# Mutating a minibinder against the PksJ carrier domain

The target is the carrier domain of polyketide synthase PksJ from Bacillus subtilis.

Target sequence: GLLSETQSWLIDLFTEELRIDREDFEIDGLFQDYGVDSIILAQVLQRINRKLEAALDPSILYEYPTIQRFADWLIGSY

Starting binder: SSLEELIELLEQIDELAVQSQPLQRFLHDNEAEGETDGEVGEAVAAVRAELRALVDEMREVWNQADDWVEANQ

This is the structural model for those sequences.
């Protein structure tokens, strides 16, 4: 469904930028635990904003710092 | 508009991110149970408010960094 498709898409974005395997990224894992820094968050957010035609800034990912929480917020917002 | 200015802005964002890490950890550990009543619930609410303040501060610094990038691209 939409939630699982959104989670899968976000996992792809993060794992591609982090250069780790999809299997190593947990949807309830904190981004900070995967070595995500401000530059990686900016790169991921740029791709999200382009796809959704949105203007989110990377600080939102500190408020919703897991795939699960961010995906839930995104679906409720868009 | 020197590169040093952008580096300083990114360092500020990283400092705020480091400050946010224990707050994110606390919320992760305590909101996953689903129960937020009582003293734990009050602590969760307080930590969430503190995290939101850090996020607002990050947003302001991020906007300055974005302005620099656009001006020098």
């Amino acid at each position: 469904g939409l939630l699982s498709e959104t989670q899968s898409w976000l996992i792809d974005l993060f794992t591609e930028e982090l250069r780790i395997d999809r299997e190593d990224f947990e949807i309830d894992g904190l981004f900070q635990d995967y070595g995500v820094d401000s530059i990686i968050l900016a790169q991921v957010l740029q791709r999200i904003n382009r796809k959704l035609e949105a203007a989110l800034d990377p600080s939102i990912l500190y408020e919703y710092p897991t795939i699960q929480r961010f995906a839930d917020w995104l679906i409720g917002s868009y | 508009s020197s590169l040093e200015e952008l580096i300083e802005l990114l360092e500020q964002i990283d400092e705020l991110a480091v400050q946010s890490q224990p707050l994110q950890r606390f919320l992760h550990d305590n909101e996953a149970e689903g129960e937020t009543d009582g003293e734990v619930g009050e602590a969760v609410a307080a930590v969430r408010a503190e995290l939101r303040a850090l996020v607002d501060e990050m947003r302001e610094v991020w906007n300055q960094a974005d302005d620099w990038v656009e001006a020098n691209q």

All structures and binding outcomes here are computed predictions, not experimental measurements.

## I13T

The starting binder is the first template, the best design so far, to which mutations are applied. Its Ile13, in helix 1, only grazes target Ser38. With I13T, predicted binding is essentially unchanged, and the template stays. The smaller threonine makes no lasting contact, which suggests that the original touch contributes little.

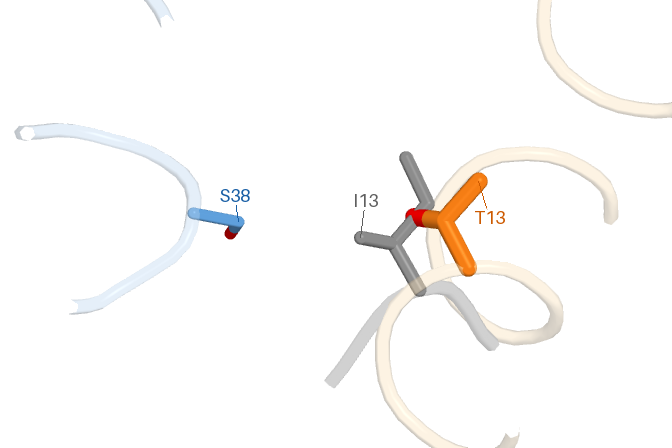
I13T near target Ser38, with the old side chain in gray, the new one in orange and target residues in blue. Throughout, dashed lines are the polar contacts of just the one model drawn; only those that persist from model to model count as bonds in the text.

## Q21L

Binder Gln21, in helix 1, lies against target Gln32 and shares a backbone hydrogen bond with it. The Q21L variant ranks level with the template and is not kept. Leucine still rests on Gln32 but loses the bond, while binder Ala17 and Gln24 gain hydrogen bonds to that residue, perhaps compensating.

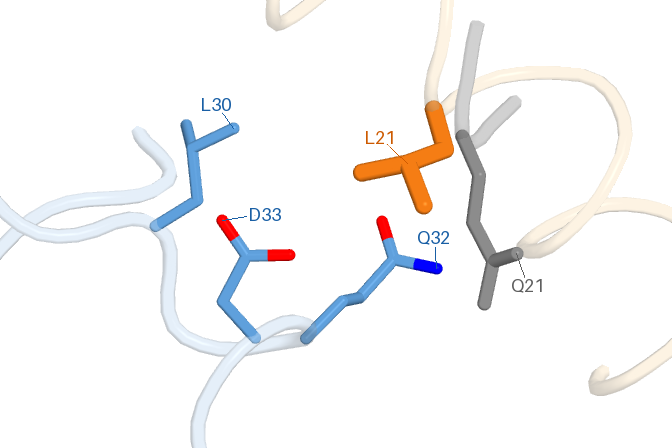
Q21L beside target Leu30, Gln32 and Asp33.

## D14F and V55E

Binder Asp14, in helix 1, hydrogen-bonds to target Ser38, and Val55, in helix 2, nestles among target Ser59, Tyr62 and Glu63. Mutating both brings a large predicted loss, and the pair is dropped. The binder can no longer be placed reliably. A glutamate beside target Glu63 could be repelled, although the bulky Phe14 may share the blame.

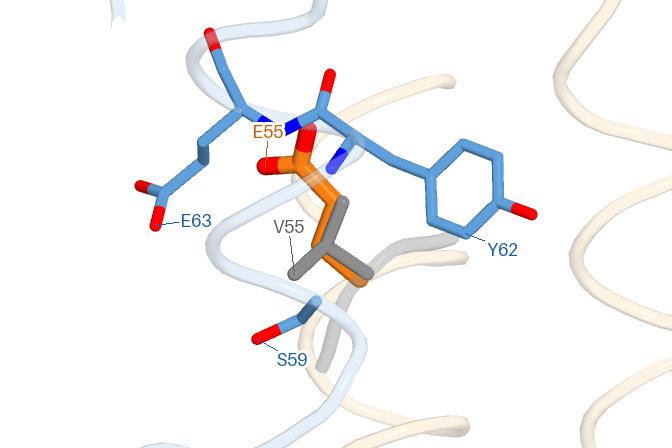
V55E among target Ser59, Tyr62 and Glu63.

## L3E and H28F

In helix 1, binder Leu3 has no regular partner, whereas His28 touches target Leu30 and hydrogen-bonds to the backbone of target Asp28. This variant is predicted to bind more weakly, so the template stays. Glu3 makes no lasting contact, and Phe28 leans on both target residues without the hydrogen bond. The larger ring may fit poorly, but L3E could also contribute.

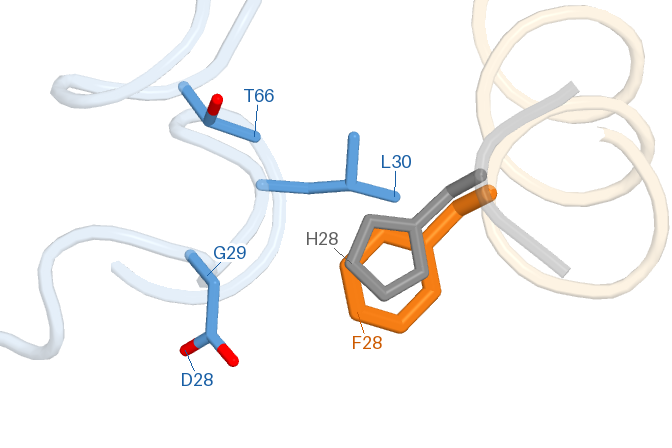
H28F beside target Asp28, Gly29, Leu30 and Thr66.

## Q24W and E31Y

Binder Gln24, in helix 1, sits against target Gln32 and Pro65, and Glu31, in the loop, forms a salt bridge with target Arg69. The double mutant is expected to be a weaker binder and is set aside. Its placement is too uncertain to read contacts from. Crowding by tryptophan and removal of the charge pair are both plausible causes.

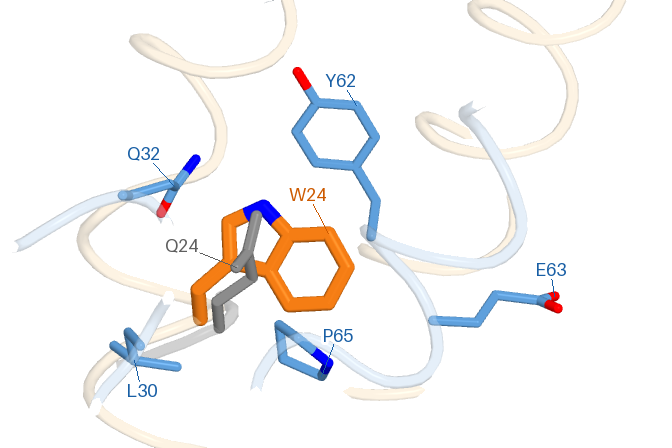
Q24W with target Leu30, Gln32, Tyr62, Glu63 and Pro65.

## W62Y

Binder Trp62, in helix 2, rests on target Pro58. W62Y is predicted to stabilize the complex, and this variant becomes the template. The new tyrosine keeps the proline contact and also reaches target Ser59, so its smaller ring probably fits this helical surface better. Both chains now have a Tyr62.

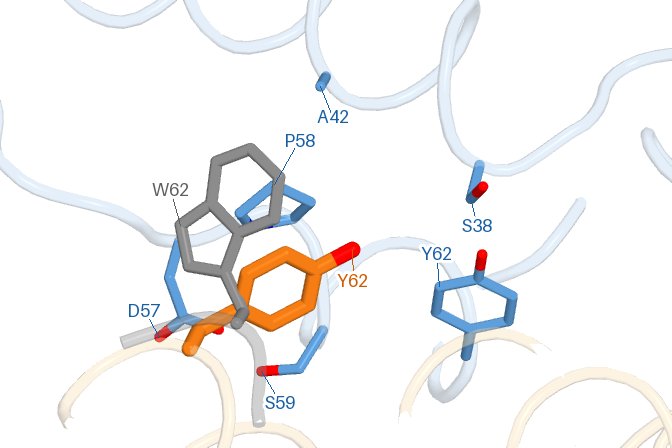
W62Y with target Ser38, Asp57, Pro58, Ser59 and Tyr62.

## D14H, H28V and A46E

Binder Asp14 bonds to target Ser38, His28 meets target Asp28 and Leu30, and Ala46, in helix 2, has no regular partner. Together the three mutations leave predicted binding about the same, and none is carried forward. His14 loses the serine bond, and Glu46 finds no partner. Val28 touches target Leu30 and Arg69, while binder Leu27 gains a backbone hydrogen bond with that arginine. Gains and losses may cancel.

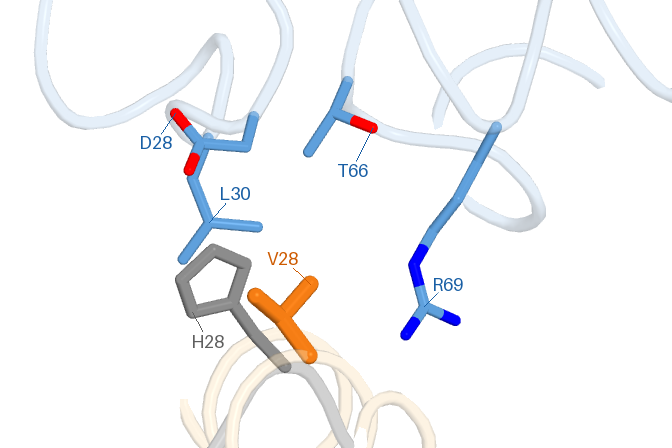
H28V near target Asp28, Leu30, Thr66 and Arg69.

## H28K, V55T and R59V

Binder His28 contacts target Asp28 and Leu30, Val55 contacts target Ser59, Tyr62 and Glu63, and Arg59, in helix 2, pairs with target Asp57. The variant ranks far lower and is discarded. No dependable binding arrangement emerges. Removing a salt bridge and making a packing residue polar could both be costly, but neither can be separated from H28K.

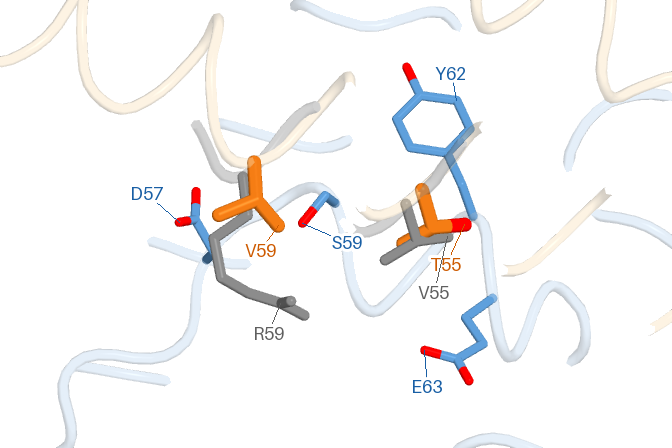
V55T and R59V with target Asp57, Ser59, Tyr62 and Glu63.

## M58F

Binder Met58, in helix 2, lies against target Tyr62. M58F gives a predicted loss, and methionine stays. Phenylalanine touches target Pro58, Ser59 and Tyr62, while binder Tyr62 trades target Ser59 for Asp57. In this template, the rigid ring may disturb its neighbor's fit, so a wider footprint need not help.

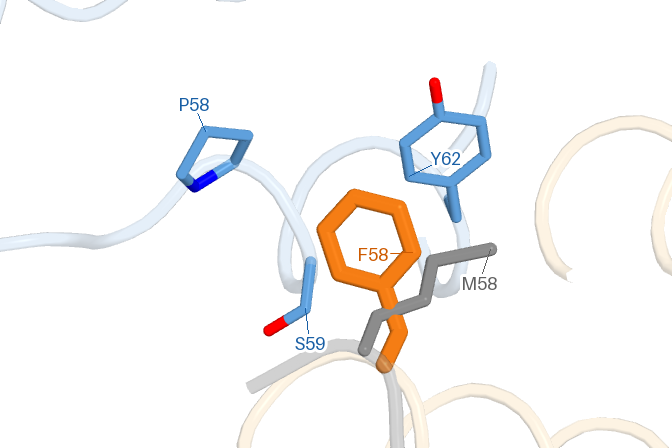
M58F beside target Pro58, Ser59 and Tyr62.

## H28Y

Binder His28, which contacts target Leu30 and the backbone of target Asp28, now changes alone. H28Y is predicted to destabilize the complex and is not adopted. Tyrosine preserves both interactions, including the hydrogen bond, but binder Arg25 loses touch with target Leu30. Taken with H28F, this points to ring size as the likelier problem.

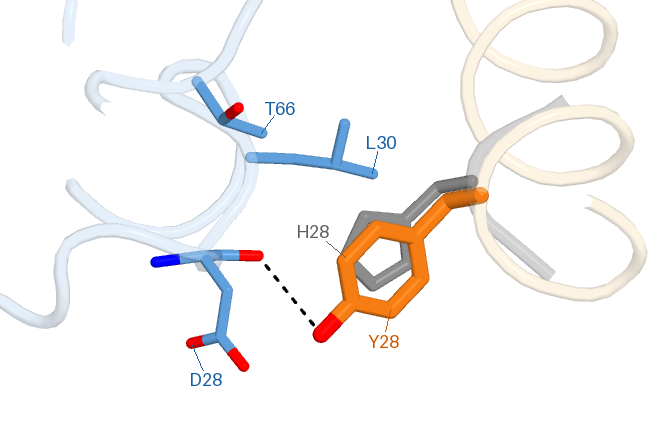
H28Y near target Asp28, Leu30 and Thr66.

## M58V

M58V puts a short, branched side chain where binder Met58 meets target Tyr62. The variant is predicted to bind more weakly, leaving the template in place. Valine touches target Ser59 and Tyr62, and binder Tyr62 again loses its Ser59 contact. That shared loss may explain why both a larger and a smaller residue fare poorly in this setting.

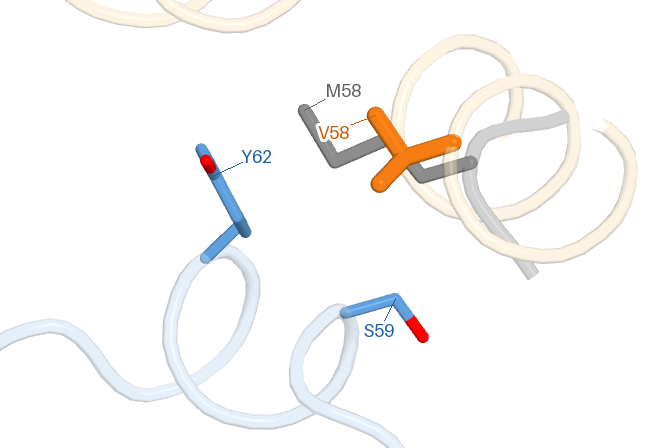
M58V beside target Ser59 and Tyr62.

## D14N

D14N removes the charge from binder Asp14, the hydrogen-bond partner of target Ser38. There is no appreciable predicted change, and aspartate stays. Asparagine holds no persistent contact, so the bond appears dispensable in this template.

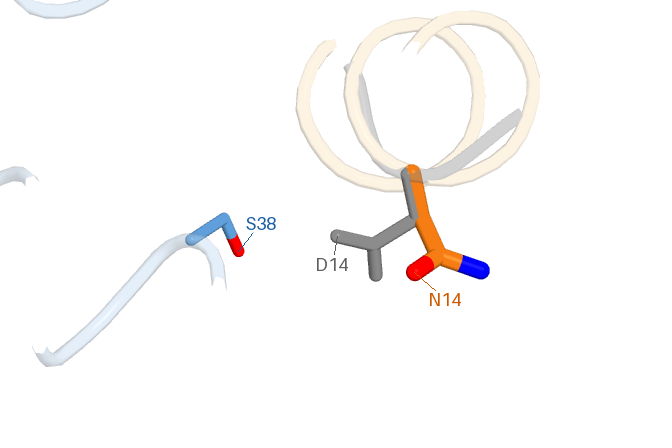
D14N near target Ser38.

## Q21R and H28V

Binder Gln21 engages target Gln32, and His28 engages target Asp28 and Leu30. With both mutated, the binder is predicted to bind more tightly and becomes the template.

Arg21 lies along target Leu30 and Gln32 and takes over the salt bridge to target Asp33 from binder Arg25. Val28 makes a backbone hydrogen bond with target Arg69. Earlier in helix 1, binder Leu10 gains contacts with target Ser38 and Ile39, and binder Ile13 settles against that serine. Arginine plausibly suits its site by combining a long nonpolar stem with a positive tip, though the gain belongs to the pair.

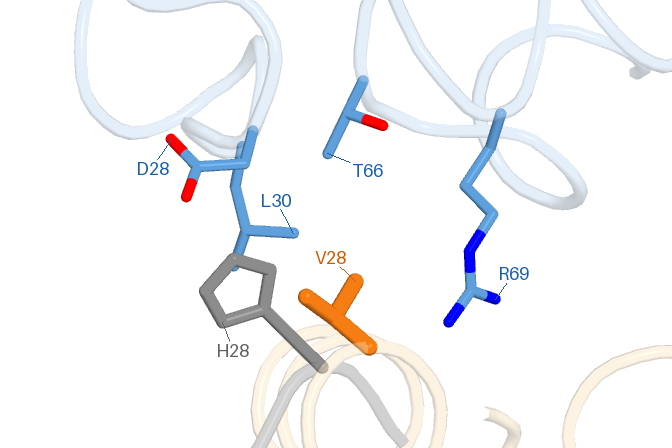
H28V with target Asp28, Leu30, Thr66 and Arg69.

## D14H and R21Q

Binder Asp14 now bonds to the side chain and backbone of target Ser38, near the like-charged target Asp37, while Arg21 pairs with target Asp33. This variant ranks lower and is not kept. His14 has no stable partner, Gln21 touches only target Gln32, and binder Arg25 resumes the salt bridge. The recent contacts of binder Leu10 and Ile13 disappear.

D14H was tolerated in an earlier combination, so losing arginine is the likelier cause, although Asp14 may matter more in this template.

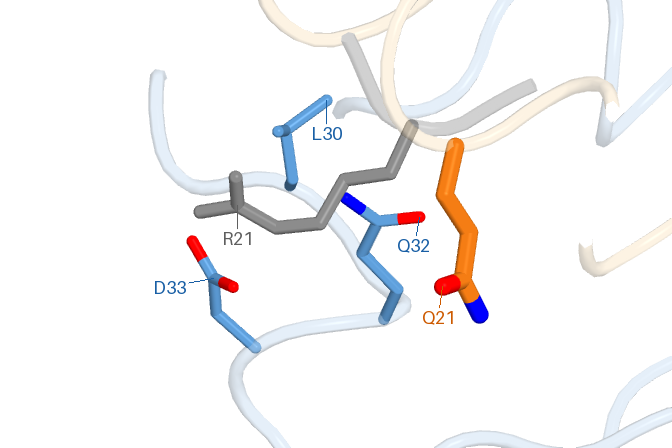
R21Q beside target Leu30, Gln32 and Asp33.

## L10S and R59V

Binder Leu10 touches target Ile39 and has a backbone hydrogen bond with target Ser38, while Arg59 forms its salt bridge with target Asp57. The predicted loss is large, and the template stays. Ser10 bonds to Ser38 but gives up the nonpolar contact, and Val59 merely brushes target Asp57 and Ser59. Both variants containing R59V fare very poorly, which implicates the salt bridge without isolating it.

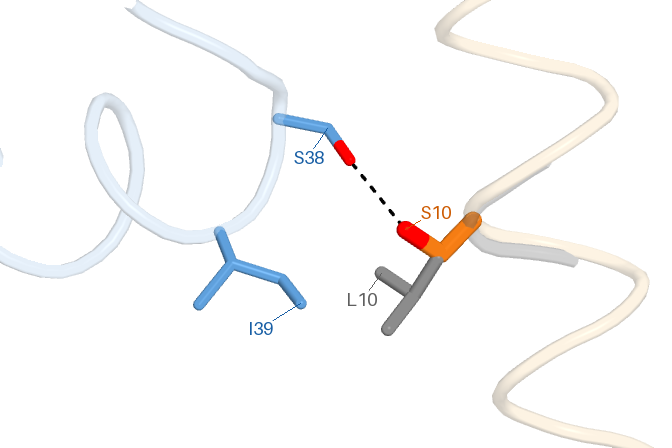
L10S near target Ser38 and Ile39.

## M58F in the template with Arg21 and Val28

Binder Met58 still rests on target Tyr62, but helix 1 has changed since M58F was last tried. The variant is expected to be a weaker binder and is set aside. Phe58 touches target Ser59 and Tyr62, while binder Leu10 and Ile13 lose their hold around target Ser38 and Ile39. The ring may shift how the other helix sits.

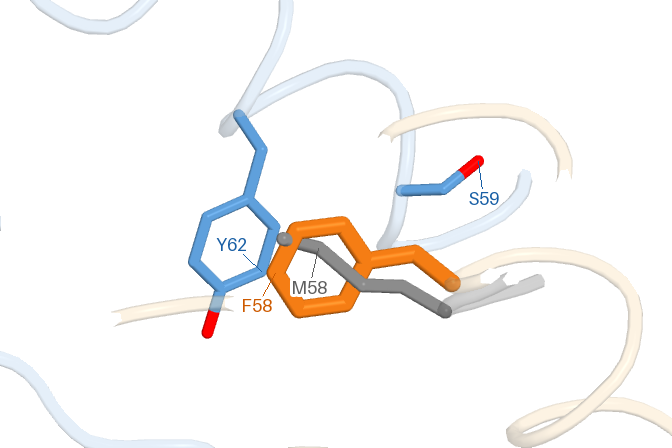
M58F with target Ser59 and Tyr62.

## A46E

A46E adds a negative charge at binder Ala46, which has no consistent contact with the target. The variant ranks about level and is not carried forward. Glutamate also finds no partner, as expected for a position outside the interface.

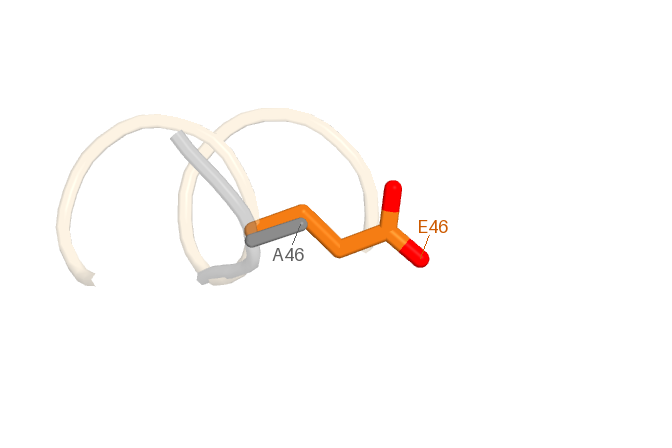
A46E, with no target residue near enough to be drawn.

## V18T, M58F and V61L

Binder Val18, in helix 1, skims target Gln32. In helix 2, Met58 contacts target Tyr62, and Val61 has no regular partner. The three mutations bring a predicted gain, and all enter the template.

Thr18 still only skims Gln32, Leu61 makes no lasting contact, and Phe58 touches target Ser59 and Tyr62. Binder Tyr62 leaves target Ser59 to lie against target Tyr62 and hydrogen-bond with it. Since M58F alone ranks lower, one or both companion mutations must matter. They may help accommodate the ring, but their contacts do not show how.

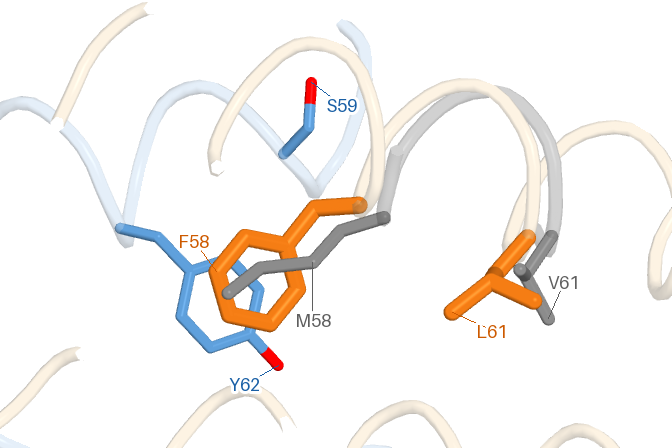
M58F and V61L with target Ser59 and Tyr62.

## The final design

The last variant is the best overall. It carries V18T, Q21R, H28V, M58F, V61L and W62Y, ranks far higher than the starting binder, and has a confidently predicted interface.

Final binder: SSLEELIELLEQIDELATQSRPLQRFLVDNEAEGETDGEVGEAVAAVRAELRALVDEFRELYNQADDWVEANQ

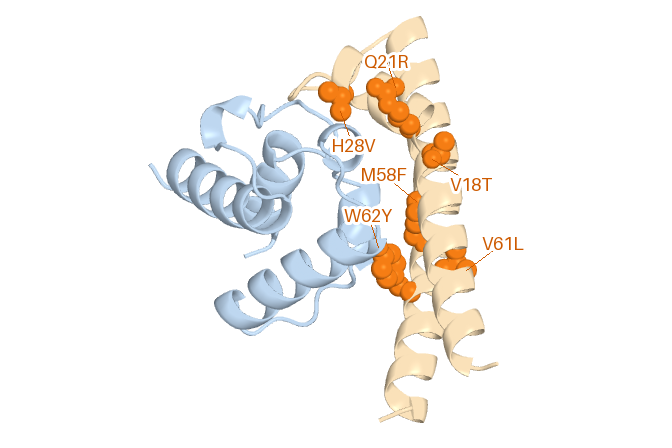
The final complex, with the target in pale blue, the binder in pale orange and side chains that differ from the start as orange spheres.

## What this target wants from a binder

Along binder helix 2, the predictions favor close packing around target Pro58, Ser59 and Tyr62, supplied by a small nonpolar Val55 and by tyrosine rather than tryptophan at position 62. Phe58 is favored only alongside Thr18 and Leu61; otherwise methionine ranks higher. Binder Arg52 and Arg59 offer positive charges to target Glu63 and Asp57. Arg59 seems worth keeping, although its salt bridge is not among the final design's contacts.

Along helix 1 and the loop, the predictions favor Arg21, reaching target Asp33, together with a compact Val28. The best design also keeps nonpolar Leu10 against target Ile39, Asp14 bonded to target Ser38, Gln24 bonded to target Gln32, and acidic Glu31 paired with target Arg69. Binder positions 13, 14 and 46 tolerate the single mutations tried.

The predictions disfavor large aromatic rings at binder position 28 and valine at 58. On evidence from combined mutations only, they also argue against polar residues at 10 or 55, tryptophan at 24, and removing the charge at 31 or 59.